The binder covered a surface made mostly of strands and loops on a SagB/ThcOx family dehydrogenase from Elizabethkingia argenteiflava. Exposed nonpolar side chains lay along one edge of this surface, and polar, charged and aromatic residues made up much of the rest.

The target sequence was: MSYEKLSDFLQLFYSITGEETYEVSGIEIKRSIRNIASGGGVYPTEIFIVNQRIHGLPKGVYHYEVIQEKIALVHPMENTDFNQLQYLFMASQHSKSNIDYQGASFFILFTSVLNKHSFKYQDFGILLSLLEVGEFIHSAYLSCSTLDLGGCVFGGILNDEINKFLDLRNPLHYPVVAMAVGNKA

The starting binder, a 70-residue helical miniprotein, was: MTREEARELMMEIVRVAYPEATDDYENAEALVDRALDLYEETGSLEAVRNIEALKNSGIREPFIEALKRL

A model of the two together, with the target as the first chain:
């Protein structure tokens, strides 16, 4: 898969569609309007891209910086790291999986910073944050369909191991689900 | 500018960025205090920029600009 195709996917999947500018004491504040809804405009969902087979992009874990319209390298990855990650994905499944983890061009990790909403709604804020992930999953599937890509979401991921993999330091920053994305067979 | 003045400025940035998020800004106050404490402990604007709750937010760079005034 080309870097340009990844870029097209990200723009369809999750992007800024509008902006309003305000000022406080000489400091500019930009409110972004995004193509995915979020309660209160808080956006607890954070997207990570695990690049396995994108041409022209180093293999590794990237954070999607949606406001800056870029991906930022979190960690480079070696082949052994991919073998471990694919094993963790497979080990979390209770039944046979039709997912070609080795053949996937990239993975999407849908994570939530659960404490962004919990201050007002406590347990209900956690529910709202997880419901928002559903909106992101749906957008990712629509984007795959639009670009004639194959995508498959899967849950049951080992949160502690994925947290280490993403170098997450906040225990309320929670990996929710993952998606394998690639060319159609 | 004093720490208390910076704190009030950063809270006003939050209120402008998230006018509909809540009438109760307790988590925002905790976030502002965390940013101030981290900056005072480390002297590093980059450390503040890497706070998870600020990633992909409209308040991250405004917070950095406010902290530069300390």
């Amino acid at each position: 898969m080309s870097y340009e195709k990844l870029s097209d996917f990200l723009q369809l999947f999750y992007s800024i569609t509008g902006e309003e500018t305000y000022e406080v004491s000489g400091i500019e504040i930009k409110r972004s309007i995004r193509n995915i809804a979020s309660g209160g405009g808080v956006y607890p969902t954070e997207i990570f891209i695990v690049n396995q087979r994108i041409h022209g992009l180093p293999k590794g874990v990237y954070h999607y910086e949606v406001i800056q319209e870029k991906i930022a390298l979190v960690h480079p990855m070696e082949n052994t790291d991919f073998n471990q990650l694919q094993y963790l994905f497979m080990a979390s499944q209770h039944s046979k999986s039709n997912i070609d983890y080795q053949g996937a061009s990239f993975f999407i990790l849908f994570t939530s910073v659960l404490n962004k909403h919990s201050f007002k709604y406590q347990d209900f804020g956690i529910l709202l944050s997880l419901l928002e992930v559903g909106e992101f999953i749906h957008s990712a599937y629509l984007s795959c369909s639009t670009l004639d890509l194959g995508g498959c979401v899967f849950g049951g991921i080992l949160n502690d191991e994925i947290n280490k993999f993403l170098d997450l330091r906040n225990p309320l920053h929670y990996p929710v689900v993952a998606m394998a994305v690639g060319n159609k067979a | 500018m004093t720490r208390e003045e910076a704190r009030e400025l950063m809270m006003e940035i939050v209120r402008v960025a998230y006018p509909e998020a809540t009438d109760d800004y307790e988590n925002a106050e905790a976030l502002v205090d965390r940013a101030l404490d981290l900056y005072e402990e480390t002297g590093s604007l980059e450390a503040v920029r890497n706070i998870e709750a600020l990633k992909n937010s409209g308040i991250r760079e405004p917070f950095i600009e406010a902290l530069k005034r300390l």

All structures here were predicted, and every effect on binding was inferred from their computed interface scores, without measurement.

In the starting model, the binder's first and fourth helices lay against target Y22, V24, I27 and I29. The loop after the first helix reached target G41, V42, F119 and K120, while the loop before the fourth made hydrogen bonds around target R34, E46 and H173. Each step was compared with the incumbent, the best design up to that point.

The first substitution, P19Y, replaced a loop proline that rested against target R31. The variant scored far below the starting design. It could not be placed on the target with confidence, so no new contacts could be read. Proline restricts the backbone, and a bulky tyrosine may have both loosened the loop and fitted poorly beside the arginine.

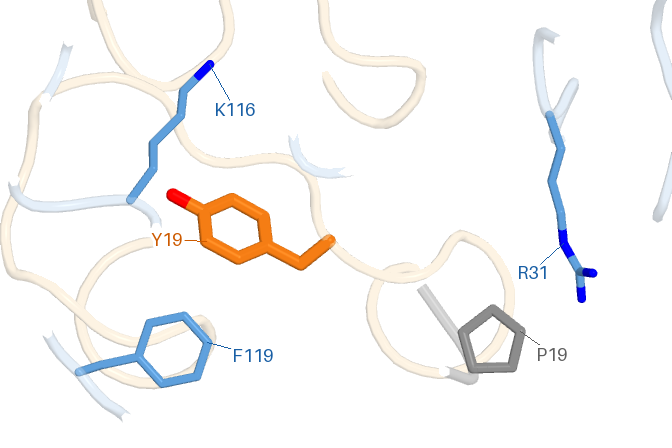
P19Y, with the variant laid onto the earlier pose near target R31, K116 and F119; in the close-ups the old side chain is gray, the new one orange and target residues blue. Here and below, any dashes link polar atoms that lie close in one sampled model; the text follows the consensus of the predictions, so the two can differ.

Next came I59L, at a residue of the fourth helix that had no consistent contact with the target. The score was essentially unchanged, and the starting design remained the incumbent. Leucine made no lasting contact either, and although a little packing disappeared elsewhere, the exchange of similar hydrophobic side chains seemed to be tolerated.

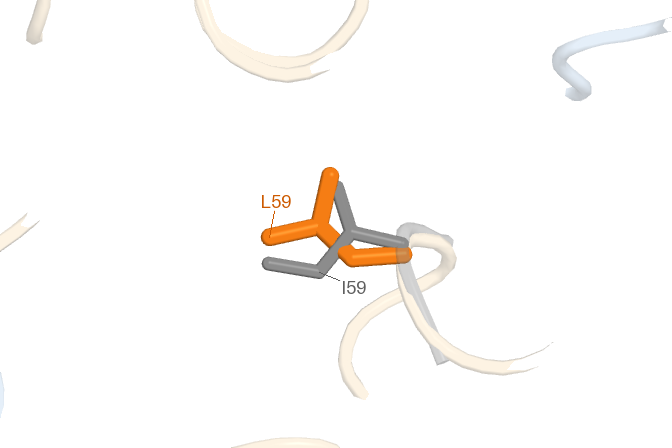
I59L, with no target residue near enough to be drawn.

A66F and R69E were then made together in the same helix. Binder A66 only grazed target I27, whereas R69 lay against I27 and hydrogen-bonded to the backbone of target S25. The calculation strongly disfavored the pair, and no reliable pose emerged. Phenylalanine may have crowded the contact, and glutamate could not donate a hydrogen bond as arginine did, but the two effects could not be separated.

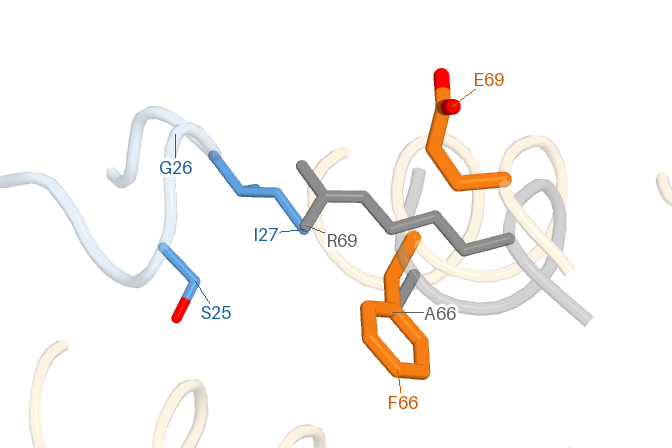
R69E and A66F, with the variant laid onto the earlier pose beside target S25, G26 and I27.

P62L changed the proline of the fourth helix that sat against target I27 and I29. This was expected to reduce affinity sharply, and the binder's placement became uncertain. Leucine might seem a natural partner for two isoleucines, but the site probably depended on proline's compact ring or on the backbone shape it imposed.

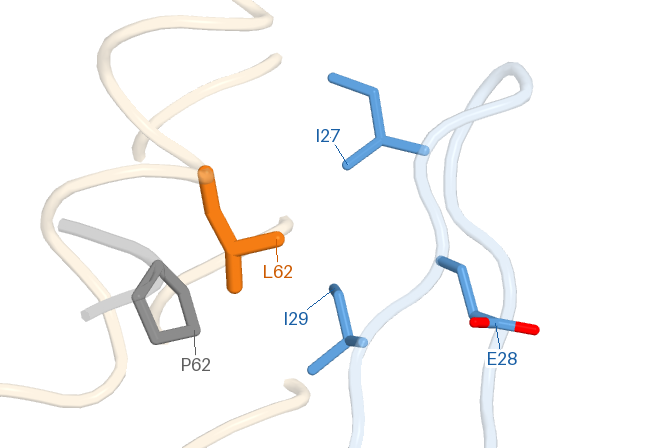
P62L beside target I27, E28 and I29.

The following step combined T22I and E52D in two different binder loops. T22 had touched target F119 and K120, and E52 had hydrogen-bonded to target N170 and H173. The modelled interface improved, and this variant became the incumbent. I22 had no persistent partner, while D52 kept the bond to H173 and nestled against target V113, N170 and H173. Elsewhere, binder Y18 met target F119, and binder D24 and N27 bonded to the backbone of target F119 and S118, respectively. The shorter acid may have let the binder settle differently, though neither substitution could be credited alone.

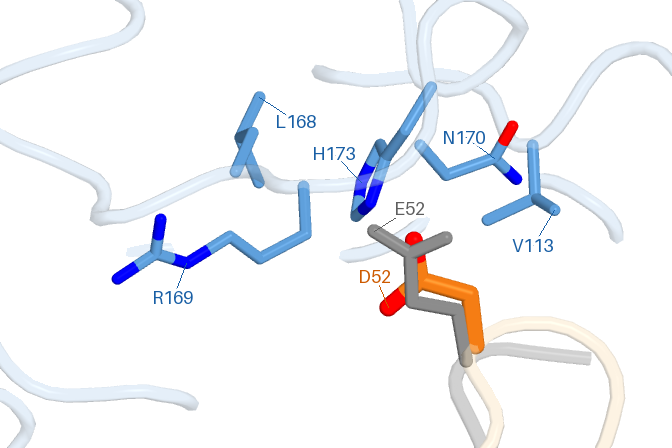
E52D among target V113, L168, R169, N170 and H173.

On that background, P62V was paired with R69L. The proline still contacted target I27 and I29, and the arginine still reached I27 and the S25 backbone. By the score the variant was greatly inferior, and it had no well-defined position on the target. Losing the proline could have been enough, given P62L, although leucine at 69 also gave up a hydrogen-bond donor.

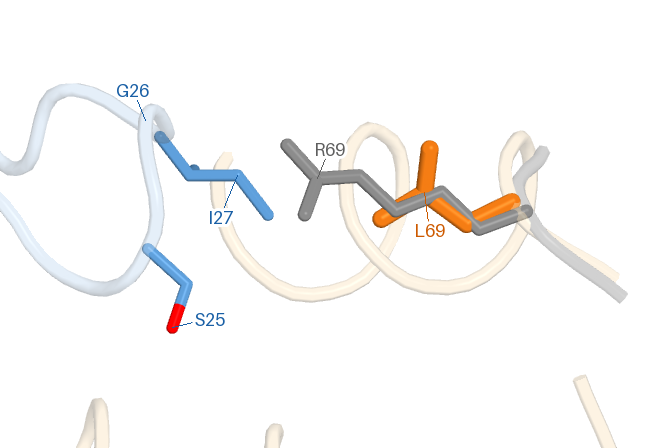
R69L, with the variant laid onto the earlier pose near target S25, G26 and I27.

A66R altered only the alanine at the fringe of target I27. The modelled interface deteriorated severely, leaving no trustworthy arrangement of the two chains. Together with the earlier phenylalanine variant, this suggested that position 66 had little room for a large side chain, however slight the alanine's own contact.

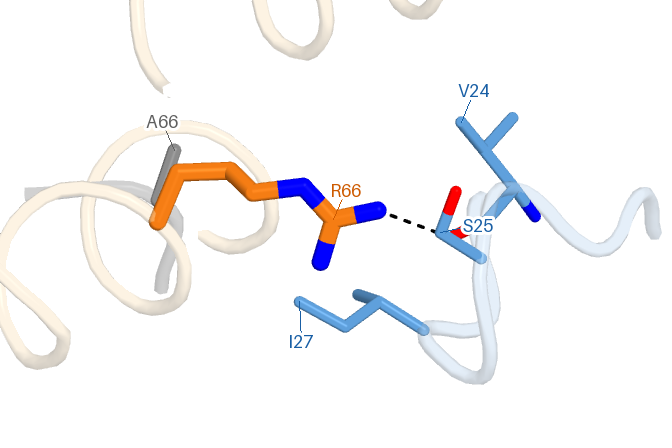
A66R near target V24, S25 and I27.

G58D added a side chain to a loop glycine that had just brushed target I29, K30 and I67. The substitution was expected to enhance affinity and was carried forward. The aspartate lay against target K30, R31 and S32, hydrogen-bonded to both the backbone and side chain of S32, and formed a salt bridge with target R34. A short carboxylate suited this basic patch, which probably explained the gain. Binder I13 also reached target I27, while a salt bridge from binder R60 to target E65 was lost, as was the packing of binder Y18 on target F119 and binder P62 on target I27.

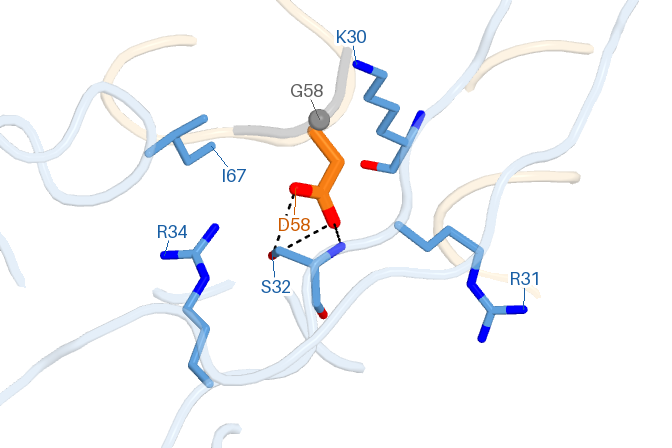
G58D among target K30, R31, S32, R34 and I67.

D23G removed the side chain of a loop residue in marginal contact with target K120. The variant scored about level with the incumbent and was not kept. Glycine made a similarly faint contact, so the aspartate had apparently gained little from the nearby lysine.

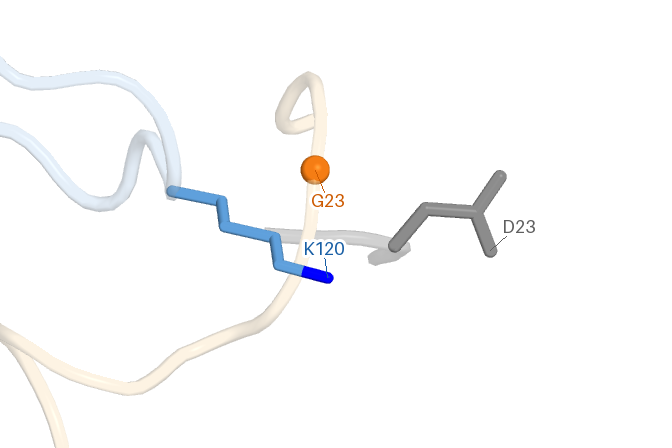
D23G beside target K120.

D52S returned to the binder aspartate that hydrogen-bonded to target H173. The calculation showed no real preference, and the incumbent retained its aspartate. Serine merely skimmed target V113, N170 and H173, which implied that neither the negative charge nor that hydrogen bond was essential here.

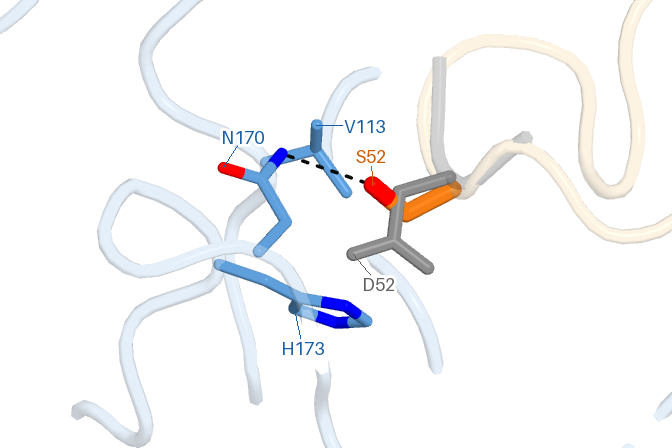
D52S near target V113, N170 and H173.

K55R exchanged one basic loop residue for another. The lysine had leaned on target H63 and bonded through its backbone to target K116. Arginine was superior by the score and joined the incumbent. It preserved both contacts, added a hydrogen bond to H63 and packed against target E46. Its broad guanidinium group, with more hydrogen-bond donors than lysine, plausibly fitted better between a histidine and an acid. Binder I13, Y18 and I22 also picked up contacts with target V24, H117 and F119, respectively, while binder N27 lost one with target S118.

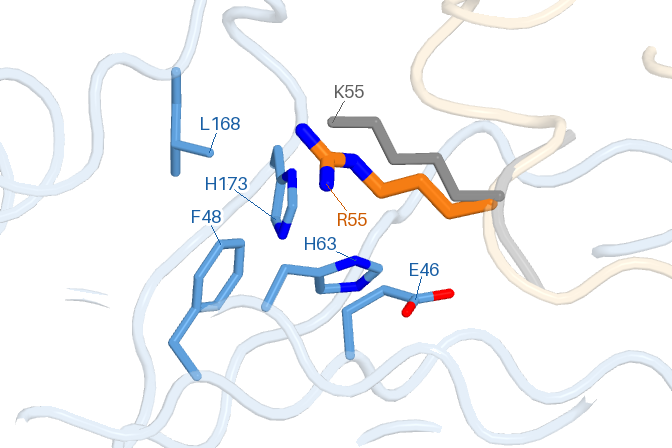
K55R among target E46, F48, H63, L168 and H173.

I22A and D23E were tried together, at a point when binder I22 rested on target F119 and binder D23 on target K120. Predicted affinity was about the same, and neither was adopted. Both new residues lacked stable contacts, so these two side chains appeared to contribute little, in keeping with D23G.

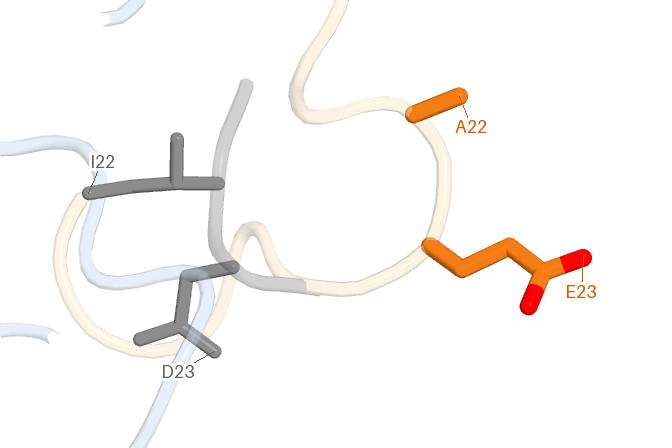
I22A and D23E, with the old binder laid onto the new pose and no target residue near enough to be drawn.

Another step paired D52K with R69A. The aspartate had hydrogen-bonded to target N170 and H173, and the arginine had held the target's S25 backbone and I27. The pair scored far below the incumbent. K52 bonded instead to the backbone of target D167, A69 made no sustained contact, and the packing just gained by binder I13, Y18 and I22 disappeared. Since serine had been tolerated at 52, losing the aspartate was an unlikely explanation by itself. The long, positive lysine, the missing arginine, or both could have been responsible.

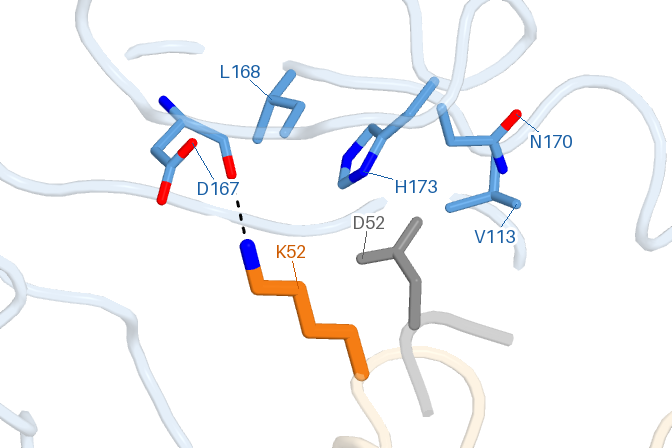
D52K near target V113, D167, L168, N170 and H173.

R15D and N56A were also made together. Binder R15, in the first helix, had no regular target partner. Binder N56 hydrogen-bonded to target E46 and to the backbones of target Y64 and V66, packed against target E65 and V66, and reached target R34 through its own backbone. This combination was heavily disfavored by the calculation. D15 remained out of contact, A56 kept only the bond to R34, and binder A17, Y18 and I22 lost contacts too. Removing an amide that could both donate and accept hydrogen bonds was the likelier cause, although an effect of the charge reversal at 15 could not be excluded.

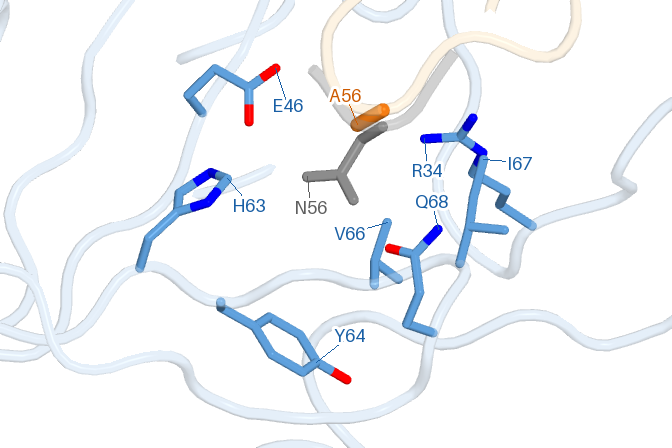
N56A among target R34, E46, H63, Y64, V66, I67 and Q68.

V16G and A17W changed neighbors at the end of the first helix. The valine had packed against target Y22, V24 and I29, and the alanine's backbone had bonded to target R31. The modelled interface deteriorated greatly. Both new residues made backbone hydrogen bonds to target Y22, and W17 kept the one to R31, but the valine's packing was gone. Binder N56 gained packing on target E46, while binder Y18 lost target G41 and H117, and binder P19 lost target R31. Glycine probably left the hydrophobic patch uncovered, and tryptophan may have displaced the following loop, though neither was tested alone.

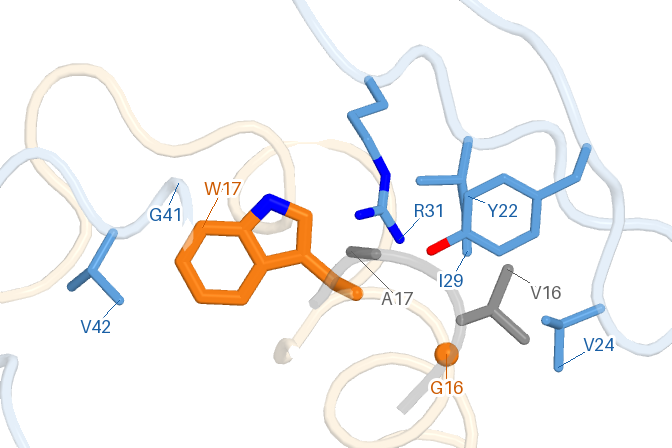
V16G and A17W near target Y22, V24, I29, R31, G41 and V42.

The best design overall was therefore the one reached with K55R, carrying T22I, E52D, K55R and G58D. It scored far above the start and had a confidently predicted interface.

Its sequence was: MTREEARELMMEIVRVAYPEAIDDYENAEALVDRALDLYEETGSLEAVRNIDALRNSDIREPFIEALKRL

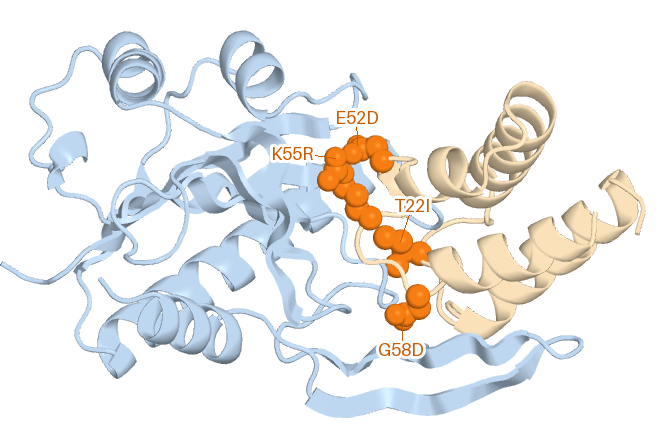
The whole final complex, with the target pale blue, the binder pale orange and the side chains that differ from the start shown as orange spheres.

Taken together, the predictions favored a binder that covered target Y22, V24, I27 and I29 with close-fitting nonpolar residues, including I13, V16 and P62, and kept a small alanine at 66. They also favored retaining R69 against the target's S25 backbone, although it was only ever changed alongside another residue. In the polar region, the clearest preferences were aspartate at binder position 58, facing target S32 and R34, and arginine at 55, beside target E46 and H63. Asparagine at 56 appeared to anchor that loop, on evidence from a paired substitution. Position 52 accepted aspartate or serine, and positions 22, 23 and 59 tolerated the alternatives tried, even though the best model placed Y18, N27, A28, L31 and I59 of the binder around target H117. The calculations argued against replacing the prolines at 19 and 62 or enlarging residue 66 and, less directly, against lysine at 52, tryptophan at 17 or stripping the side chains from 16, 56 and 69.